Mutating a minibinder against a bacterial SGNH/GDSL hydrolase family protein

Target sequence: MTGNWMTPMPSSLALECCRWERGILSGLSKSASQPMMTSKPLRMLTLGDSYTIGSGLPADDSWPYQLTSQLRQKGIKIADPVIIAQSGWTSLNLIEALNSNPPSGSFNLVSLQIGVNDQYEKIEPSVYAENFRDLLDRSISFSRKGAEGVLVLSIPDWSVTPHGGEFDRSQVQEELDQYNAINLAAARLRGVEYIDLTSSSRFAEQYPELLADDGLHPTWEMYWNWTGLIQPAALSIFRSS

Starting binder sequence, 75 residues: MRSRDIGGITQSRLRRYLRRIFPDDYEELEEEVYERFLERREEEGSDGPMTDEELDELLEEVLIAYALRLYAARR

Co-folded model of the target and the binder:
Amino acid sequence: MTGNWMTPMPSSLALECCRWERGILSGLSKSASQPMMTSKPLRMLTLGDSYTIGSGLPADDSWPYQLTSQLRQKGIKIADPVIIAQSGWTSLNLIEALNSNPPSGSFNLVSLQIGVNDQYEKIEPSVYAENFRDLLDRSISFSRKGAEGVLVLSIPDWSVTPHGGEFDRSQVQEELDQYNAINLAAARLRGVEYIDLTSSSRFAEQYPELLADDGLHPTWEMYWNWTGLIQPAALSIFRSS
Amino acid sequence: MRSRDIGGITQSRLRRYLRRIFPDDYEELEEEVYERFLERREEEGSDGPMTDEELDELLEEVLIAYALRLYAARR
């Protein structure tokens, strides 16, 4: 277990810490009675960029579809994922997409993975932080269980890839760490689970077959590895529904 | 409306939160929140207990700094 700094946060503590007792506890009391979900398939919303939509691959090879198939094999009645993601999207692009065409209904699981393109474009970290907080608050609002149903996925380390060879590796890594630290802090403050994919993504340096022909984006196998990291949290969310 | 006081109820909740999440570092993190709060009050020339909004902002700053140290150690 290499992620000692990532301790799971209890939902009750997060609610008390993030809004102190004022808005969060009051809102929970107003929505305490939820319809039973046993008659409808569970729903997953995945928000992001090329790493979410699975650029360069058939949709079935992206991690949201791979995870969905794995959950079905474990007996979970779950619909196809709703994916709001596009290659090249920054945090602002994702905000604008959600403004223009918001997802309908509520979801049992919402994932958010964004920020690599903000780092690539050198978007000022304070501007990025505002955008990420907005996206995370929206992700919570789409989740039927609020923060308990939301997962933040860390930004992959593209600096170790062949594409990254054109860049200063230590500078890219330092910048990615800053964006990832922003994401981790925002998640912890809101009681949202944070999943570290960054360490796993570095295996692409030793195993270039994990990358597509563009020398940057994952293959189906790399996404399969990510589902192994995501699935325990997803199972916990779905089985407690 | 509830205003949070750094020396009372707010301190108890902050410490409990940090201890649960970061059992090995919570005292250092709590101290950093207080240090940044005092710096902010000095810069603003203001008095009064820490507000909920100020606590959220300062805690986020401290957690970002902490996360950066963790990521740097793992590179």
């Amino acid at each position: 277990m290499t992620g000692n700094w990532m301790t799971p946060m209890p939902s009750s503590l997060a609610l008390e810490c993030c809004r102190w007792e004022r808005g969060i506890l009051s809102g929970l009391s107003k929505s305490a009675s939820q319809p039973m979900m046993t008659s409808k398939p569970l729903r997953m919303l995945t928000l992001g960029d090329s790493y979410t939509i699975g650029s360069g691959l058939p949709a079935d090879d992206s991690w949201p579809y791979q995870l969905t198939s794995q959950l079905r094999q474990k007996g979970i009645k779950i619909a196809d994922p709703v994916i709001i993601a596009q290659s090249g999207w920054t945090s602002l692009n994702l905000i604008e997409a959600l403004n223009s065409n918001p997802p309908s209904g509520s979801f049992n699981l919402v994932s958010l993975q964004i920020g690599v393109n903000d780092q690539y474009e050198k978007i000022e970290p304070s501007v990025y932080a505002e955008n990420f907080r907005d996206l995370l608050d929206r992700s919570i609002s789409f989740s039927r269980k609020g923060a308990e149903g939301v997962l933040v996925l860390s930004i992959p380390d593209w600096s170790v890839t062949p594409h990254g060879g054109e860049f200063d590796r230590s500078q890219v890594q330092e910048e990615l760490d800053q964006y990832n630290a922003i994401n981790l802090a925002a998640a912890r403050l809101r009681g949202v689970e944070y999943i570290d994919l960054t360490s796993s993504s570095r295996f692409a340096e030793q195993y270039p077959e994990l990358l597509a022909d563009d020398g940057l984006h994952p293959t189906w196998e790399m996404y399969w590895n990510w589902t192994g990291l995501i699935q325990p949290a997803a199972l916990s969310i779905f089985r407690s529904s | 409306m509830r205003s949070r006081d750094i020396g009372g109820i707010t301190q108890s909740r902050l410490r409990r939160y940090l201890r649960r999440i970061f059992p090995d570092d919570y005292e250092e993190l709590e101290e950093e929140v207080y240090e940044r709060f005092l710096e902010r009050r000095e810069e603003e020339g203001s008095d009064g207990p820490m507000t909920d909004e100020e606590l959220d902002e300062l805690l986020e700053e401290v957690l970002i700094a902490y996360a950066l140290r963790l990521y740097a150690a793992r590179r």

The site was a largely helical surface of the hydrolase, where nonpolar A181, I182, L184, A185 and L189 lay among charged R133, D177, R188 and D196. The binder's third helix covered the nonpolar patch with L59, L63, I64, A67 and L68, while its E60, R74 and R75 formed salt bridges with target R133, D196 and D177, respectively. From the first helix, binder Y17 and I21 reached target R188.

All structures and binding effects described here were predicted by computation, not measured in a laboratory. Each trial mutated the best binder so far, called the reference, and was compared with it.

1. With D52W and L68R, both in the third helix, predicted affinity fell. Binder W52 found new contacts with target M6 and M9, but R68 kept only target Q178, losing the leucine's contacts with D177 and A181. The added surface may not have repaid the loss of nonpolar cover at the main site.

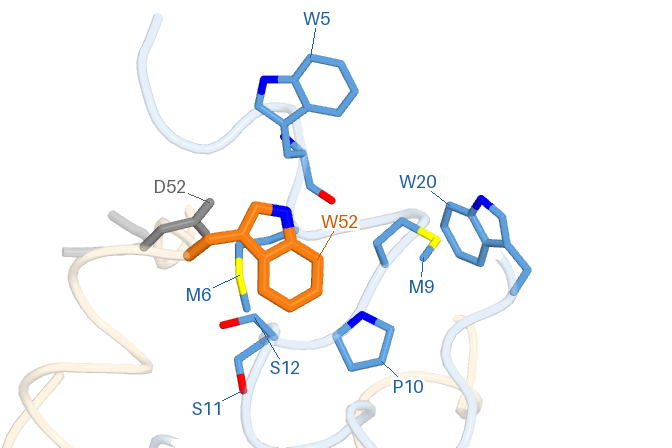
D52W near target M6, M9 and W20, with the old side chain gray, the new one orange and target residues blue. Dashes in these pictures mark polar contacts in a single prediction; the text follows the consensus of the predictions, so the two can differ.

2. R4F and I64N lowered predicted affinity sharply, and the complex could not be modelled reliably. In the reference, binder R4 had no stable partner on the target, whereas I64 rested against target A181 and I182. A polar amide probably suited that patch poorly, although the two mutations were not tested apart.

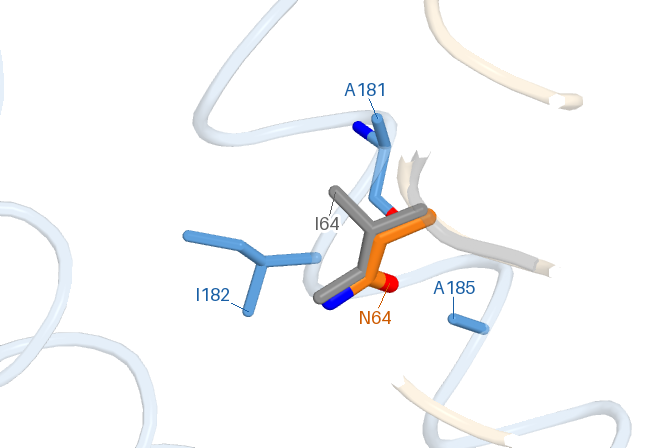
I64N, overlaid on the earlier design's pose, beside target A181, I182 and A185.

3. L63V and Y71L raised predicted affinity greatly, and this variant became the reference. Binder V63 retained target A185 and L189. L71 gave up the tyrosine's hydrogen bond to target Y194, kept D177 and N180, and added A181. The binder shifted, its I64 trading target A181 for A185. Smaller nonpolar side chains may have let the third helix settle more snugly.

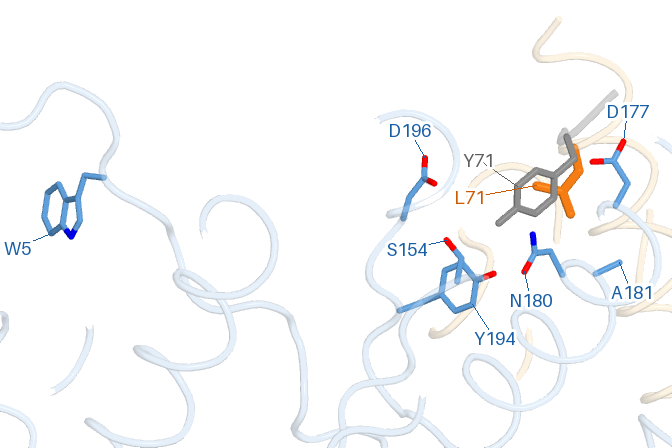
Y71L among target D177, N180, A181 and Y194.

4. After V63L and L70E, predicted affinity fell. Binder L63 met target A185 and L189 just as valine had, and E70 only grazed target M6. As the helices shifted, some contacts formed elsewhere, but binder E60 lost its packing against target R133, and binder Y17 left target C17. The contacts did not single out either mutation.

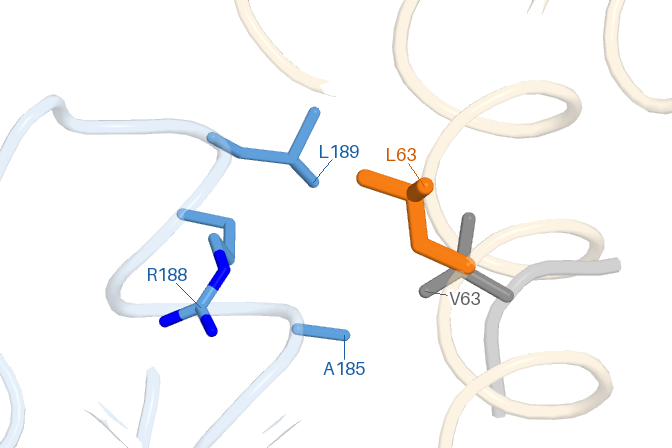
V63L beside target A185, R188 and L189.

5. D52S and E60H brought a large fall in predicted affinity and left the binder's placement uncertain. Binder D52 had merely brushed target R19, but E60 had formed a salt bridge with target R133. Histidine cannot supply that negative charge, making the lost ion pair the likelier cause.

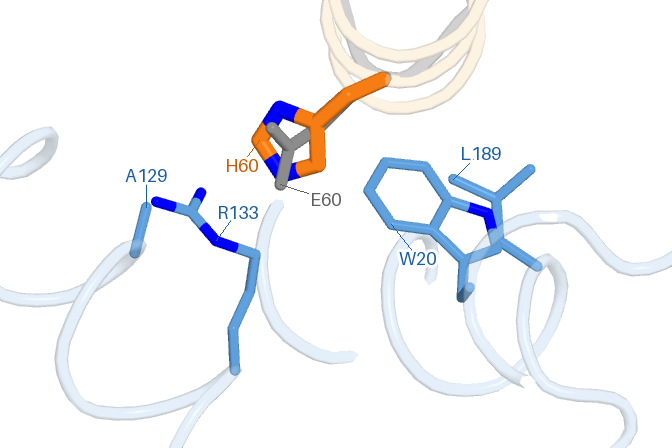
E60H, overlaid on the earlier design's pose, near target R133 and L189.

6. I9V with L71A reduced predicted affinity. In the binder's first helix, V9 lost the isoleucine's contact with target R19. A71 still met target D177 but no longer N180 or A181, and the binder adopted a different pose. Alanine was probably too short to fill the space that leucine had occupied.

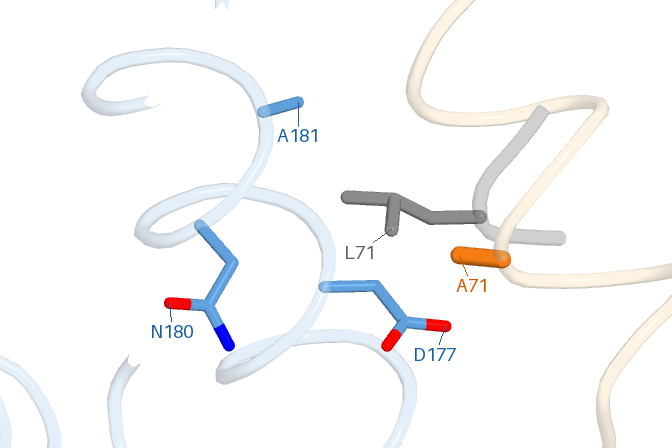
L71A facing target D177, N180 and A181.

7. When L55K and D56E were made, predicted affinity fell. Early in the third helix, binder K55 lay against target W20, whereas leucine had met target R19. The acid at position 56 exchanged a glancing contact with target R19 for one with R22. Lysine may have been unwelcome near these arginines, but the contacts gave no clear explanation.

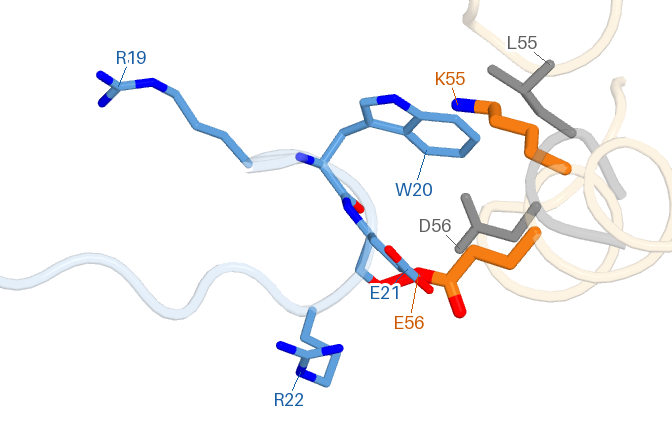
L55K and D56E alongside target R19, W20, E21 and R22.

8. I9L and L71M lowered predicted affinity. Binder M71 kept target D177, N180 and A181 and also reached L184, but in the first helix L9 and Y17 lost target R19 and C17, respectively. Those losses, or the cost of ordering a flexible methionine, may have outweighed its longer reach.

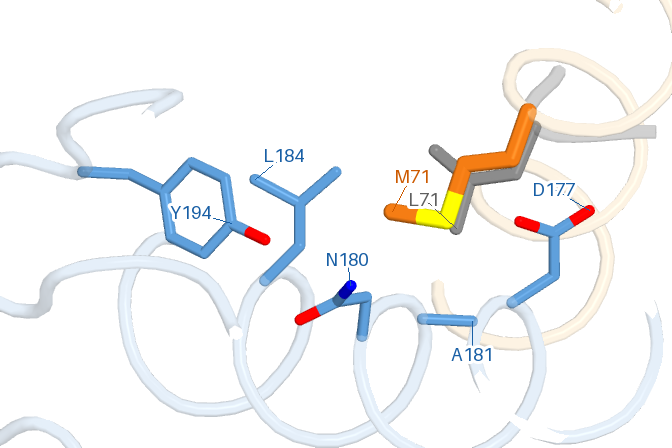
L71M among target D177, N180, A181 and L184.

9. With R16G and L71D, predicted affinity fell steeply. Binder D71 lost target N180 and A181 and placed a negative charge beside target D177, and the pose changed. Repulsion was a plausible cause. Binder position 16 made no lasting target contact in either form, though glycine could have destabilized the first helix.

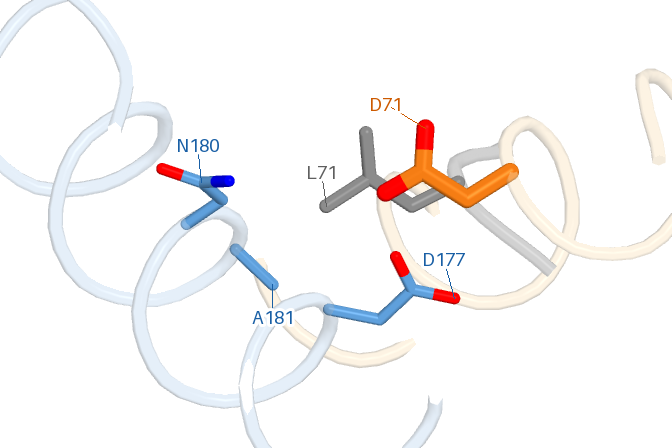
L71D beside target D177, N180 and A181.

10. I9E and F22W raised predicted affinity, and both were carried into the new reference. Binder W22, in the loop after the first helix, kept the phenylalanine's contact with target R188 and extended to L184. Binder E9 let go of target R19, but I21 gained a backbone hydrogen bond to target R188 and contact with L189, while binder R75 reached target R202. The broader indole ring may have drawn the loop onto the site, though its effect was not isolated.

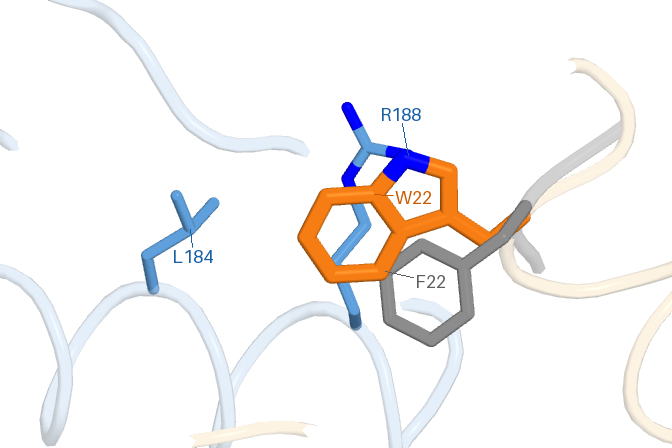
F22W near target L184 and R188, with the old binder overlaid on the new pose.

11. Y17I and V63L left predicted affinity about unchanged, and the reference was retained. Binder I17 lost the tyrosine's contact with target L189, including a hydrogen bond to its backbone. Binder L63 kept target L189 but not A185. The tyrosine's interactions thus appeared dispensable, unless the two mutations offset each other.

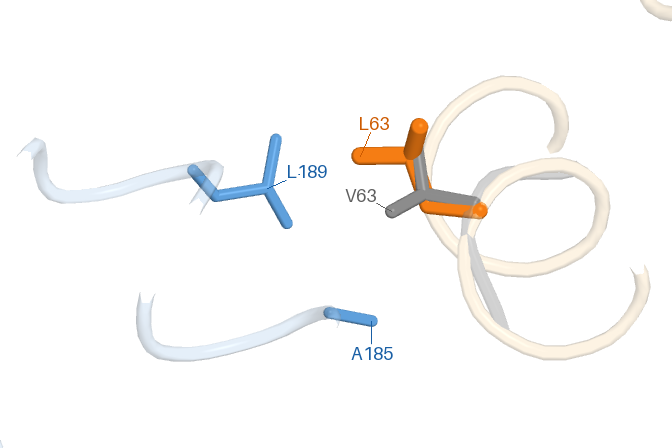
V63L facing target A185 and L189.

12. I21Y and L70E sent predicted affinity sharply down. Binder Y21 still touched target R188 but lost the backbone hydrogen bond and the contact with target L189, while binder E70 found no steady partner. Binder W22, E60 and V63 also lost packing against target L184, R133 and L189, respectively. The bulkier ring may have displaced the surrounding interface.

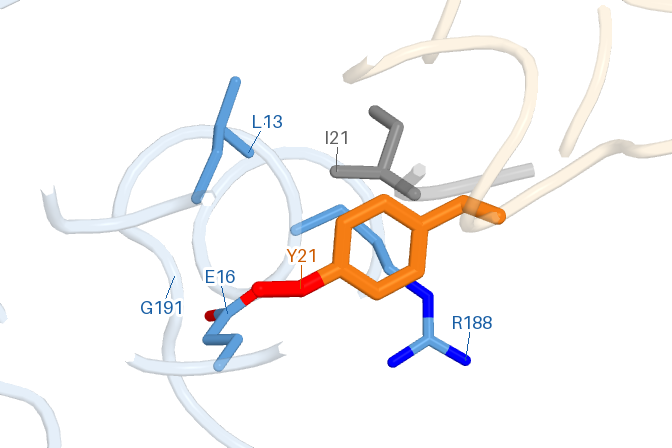
I21Y near target E16, R188 and G191, with the old binder overlaid on the new pose.

13. On combining I21Y with V63L, predicted affinity fell. Binder Y21 left target R188 and L189 for target E21, and binder L63 kept only target A185. Binder W22 and E60 again lost packing against target L184 and R133. Since V63L had been tolerated in trial 11, tyrosine was the likelier cause.

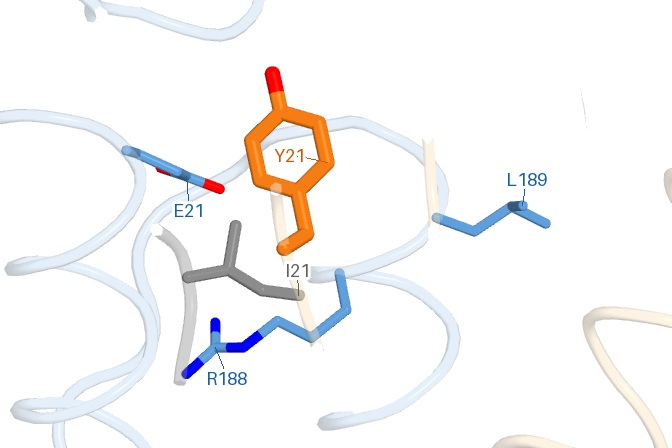
I21Y among target E21, R188 and L189.

14. I21Y and F37V produced a large fall in predicted affinity. Binder Y21 preserved the backbone hydrogen bond to target R188 but lay against G191 instead of R188 and L189. Position 37, in the binder's second helix, had no stable target contact, so any effect there may have come through the fold. All the Y21 variants fared poorly, suggesting that compact isoleucine fitted better.

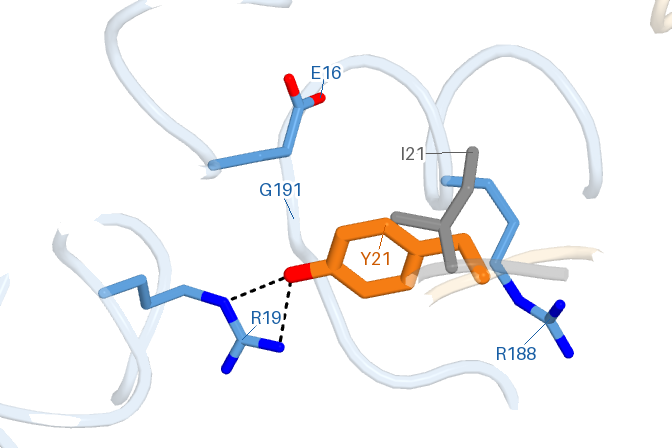
I21Y near target R19, R188 and G191, with the old binder overlaid on the new pose.

15. With A67F and L71H, predicted affinity dropped greatly, and no dependable arrangement of the complex emerged. Binder A67 had sat against target A181 and L184, where a phenyl ring probably lacked room. Histidine also put a polar ring where binder L71 had covered target D177, N180 and A181. Either change could have unseated the helix.

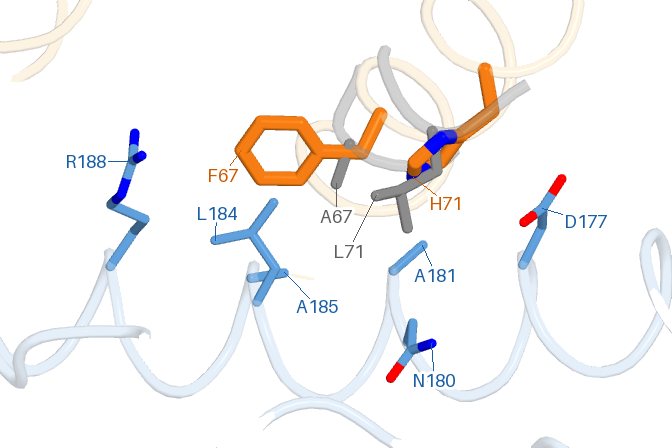
A67F and L71H opposite target D177, N180, A181 and L184.

16. Y26A and V63L made no appreciable difference to predicted affinity and were not kept. Binder position 26, in the second helix, lacked a steady target contact before and after, and L63 met target A185 and L189 as valine had. This tolerance suggested, without proving it, that Y71L supplied most of the gain in trial 3 and L70E most of the loss in trial 4.

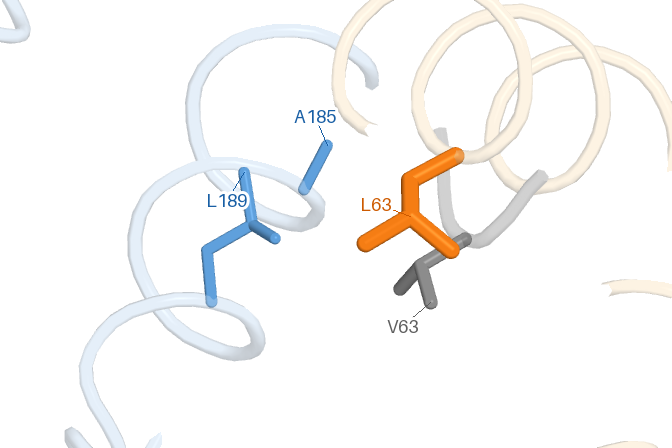
V63L alongside target A185 and L189.

The best design came from trial 10. It carried I9E, F22W, L63V and Y71L, with a confidently modelled interface and a predicted affinity far above that of the start.

Final binder sequence: MRSRDIGGETQSRLRRYLRRIWPDDYEELEEEVYERFLERREEEGSDGPMTDEELDELLEEVVIAYALRLLAARR

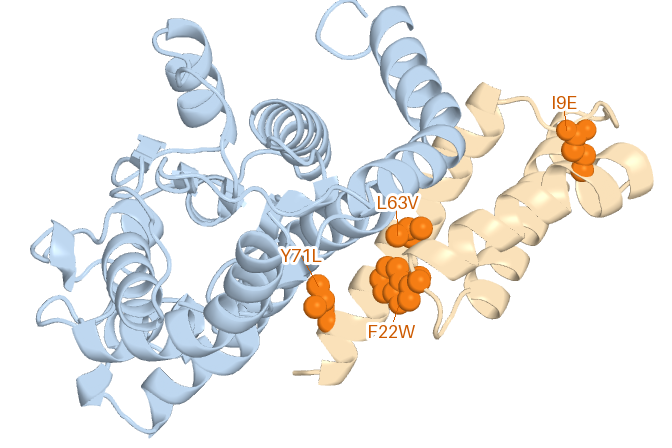
The final complex, with the target pale blue, the binder pale orange and the side chains changed by I9E, F22W, L63V and Y71L as orange spheres.

The predictions favored a binder helix with an aliphatic face against the target surface from D177 to L189: L59, valine or leucine at 63, I64, a small A67, L68 and L71. At 71, variants with leucine outperformed those with shorter, more flexible, aromatic or acidic side chains. Beside this face, binder I21 and a broad aromatic at 22 covered target L184, R188 and L189. An acid at 60 paired with target R133, while binder R74 and R75, never varied, paired with target D196 and D177.

Because mutations came in pairs, these preferences remained inferences. The predictions argued against polar or charged residues at binder positions 64, 68 and 71, bulky rings at 21 and 67, removal of the acid at 60 and, more tentatively, addition of one at 70.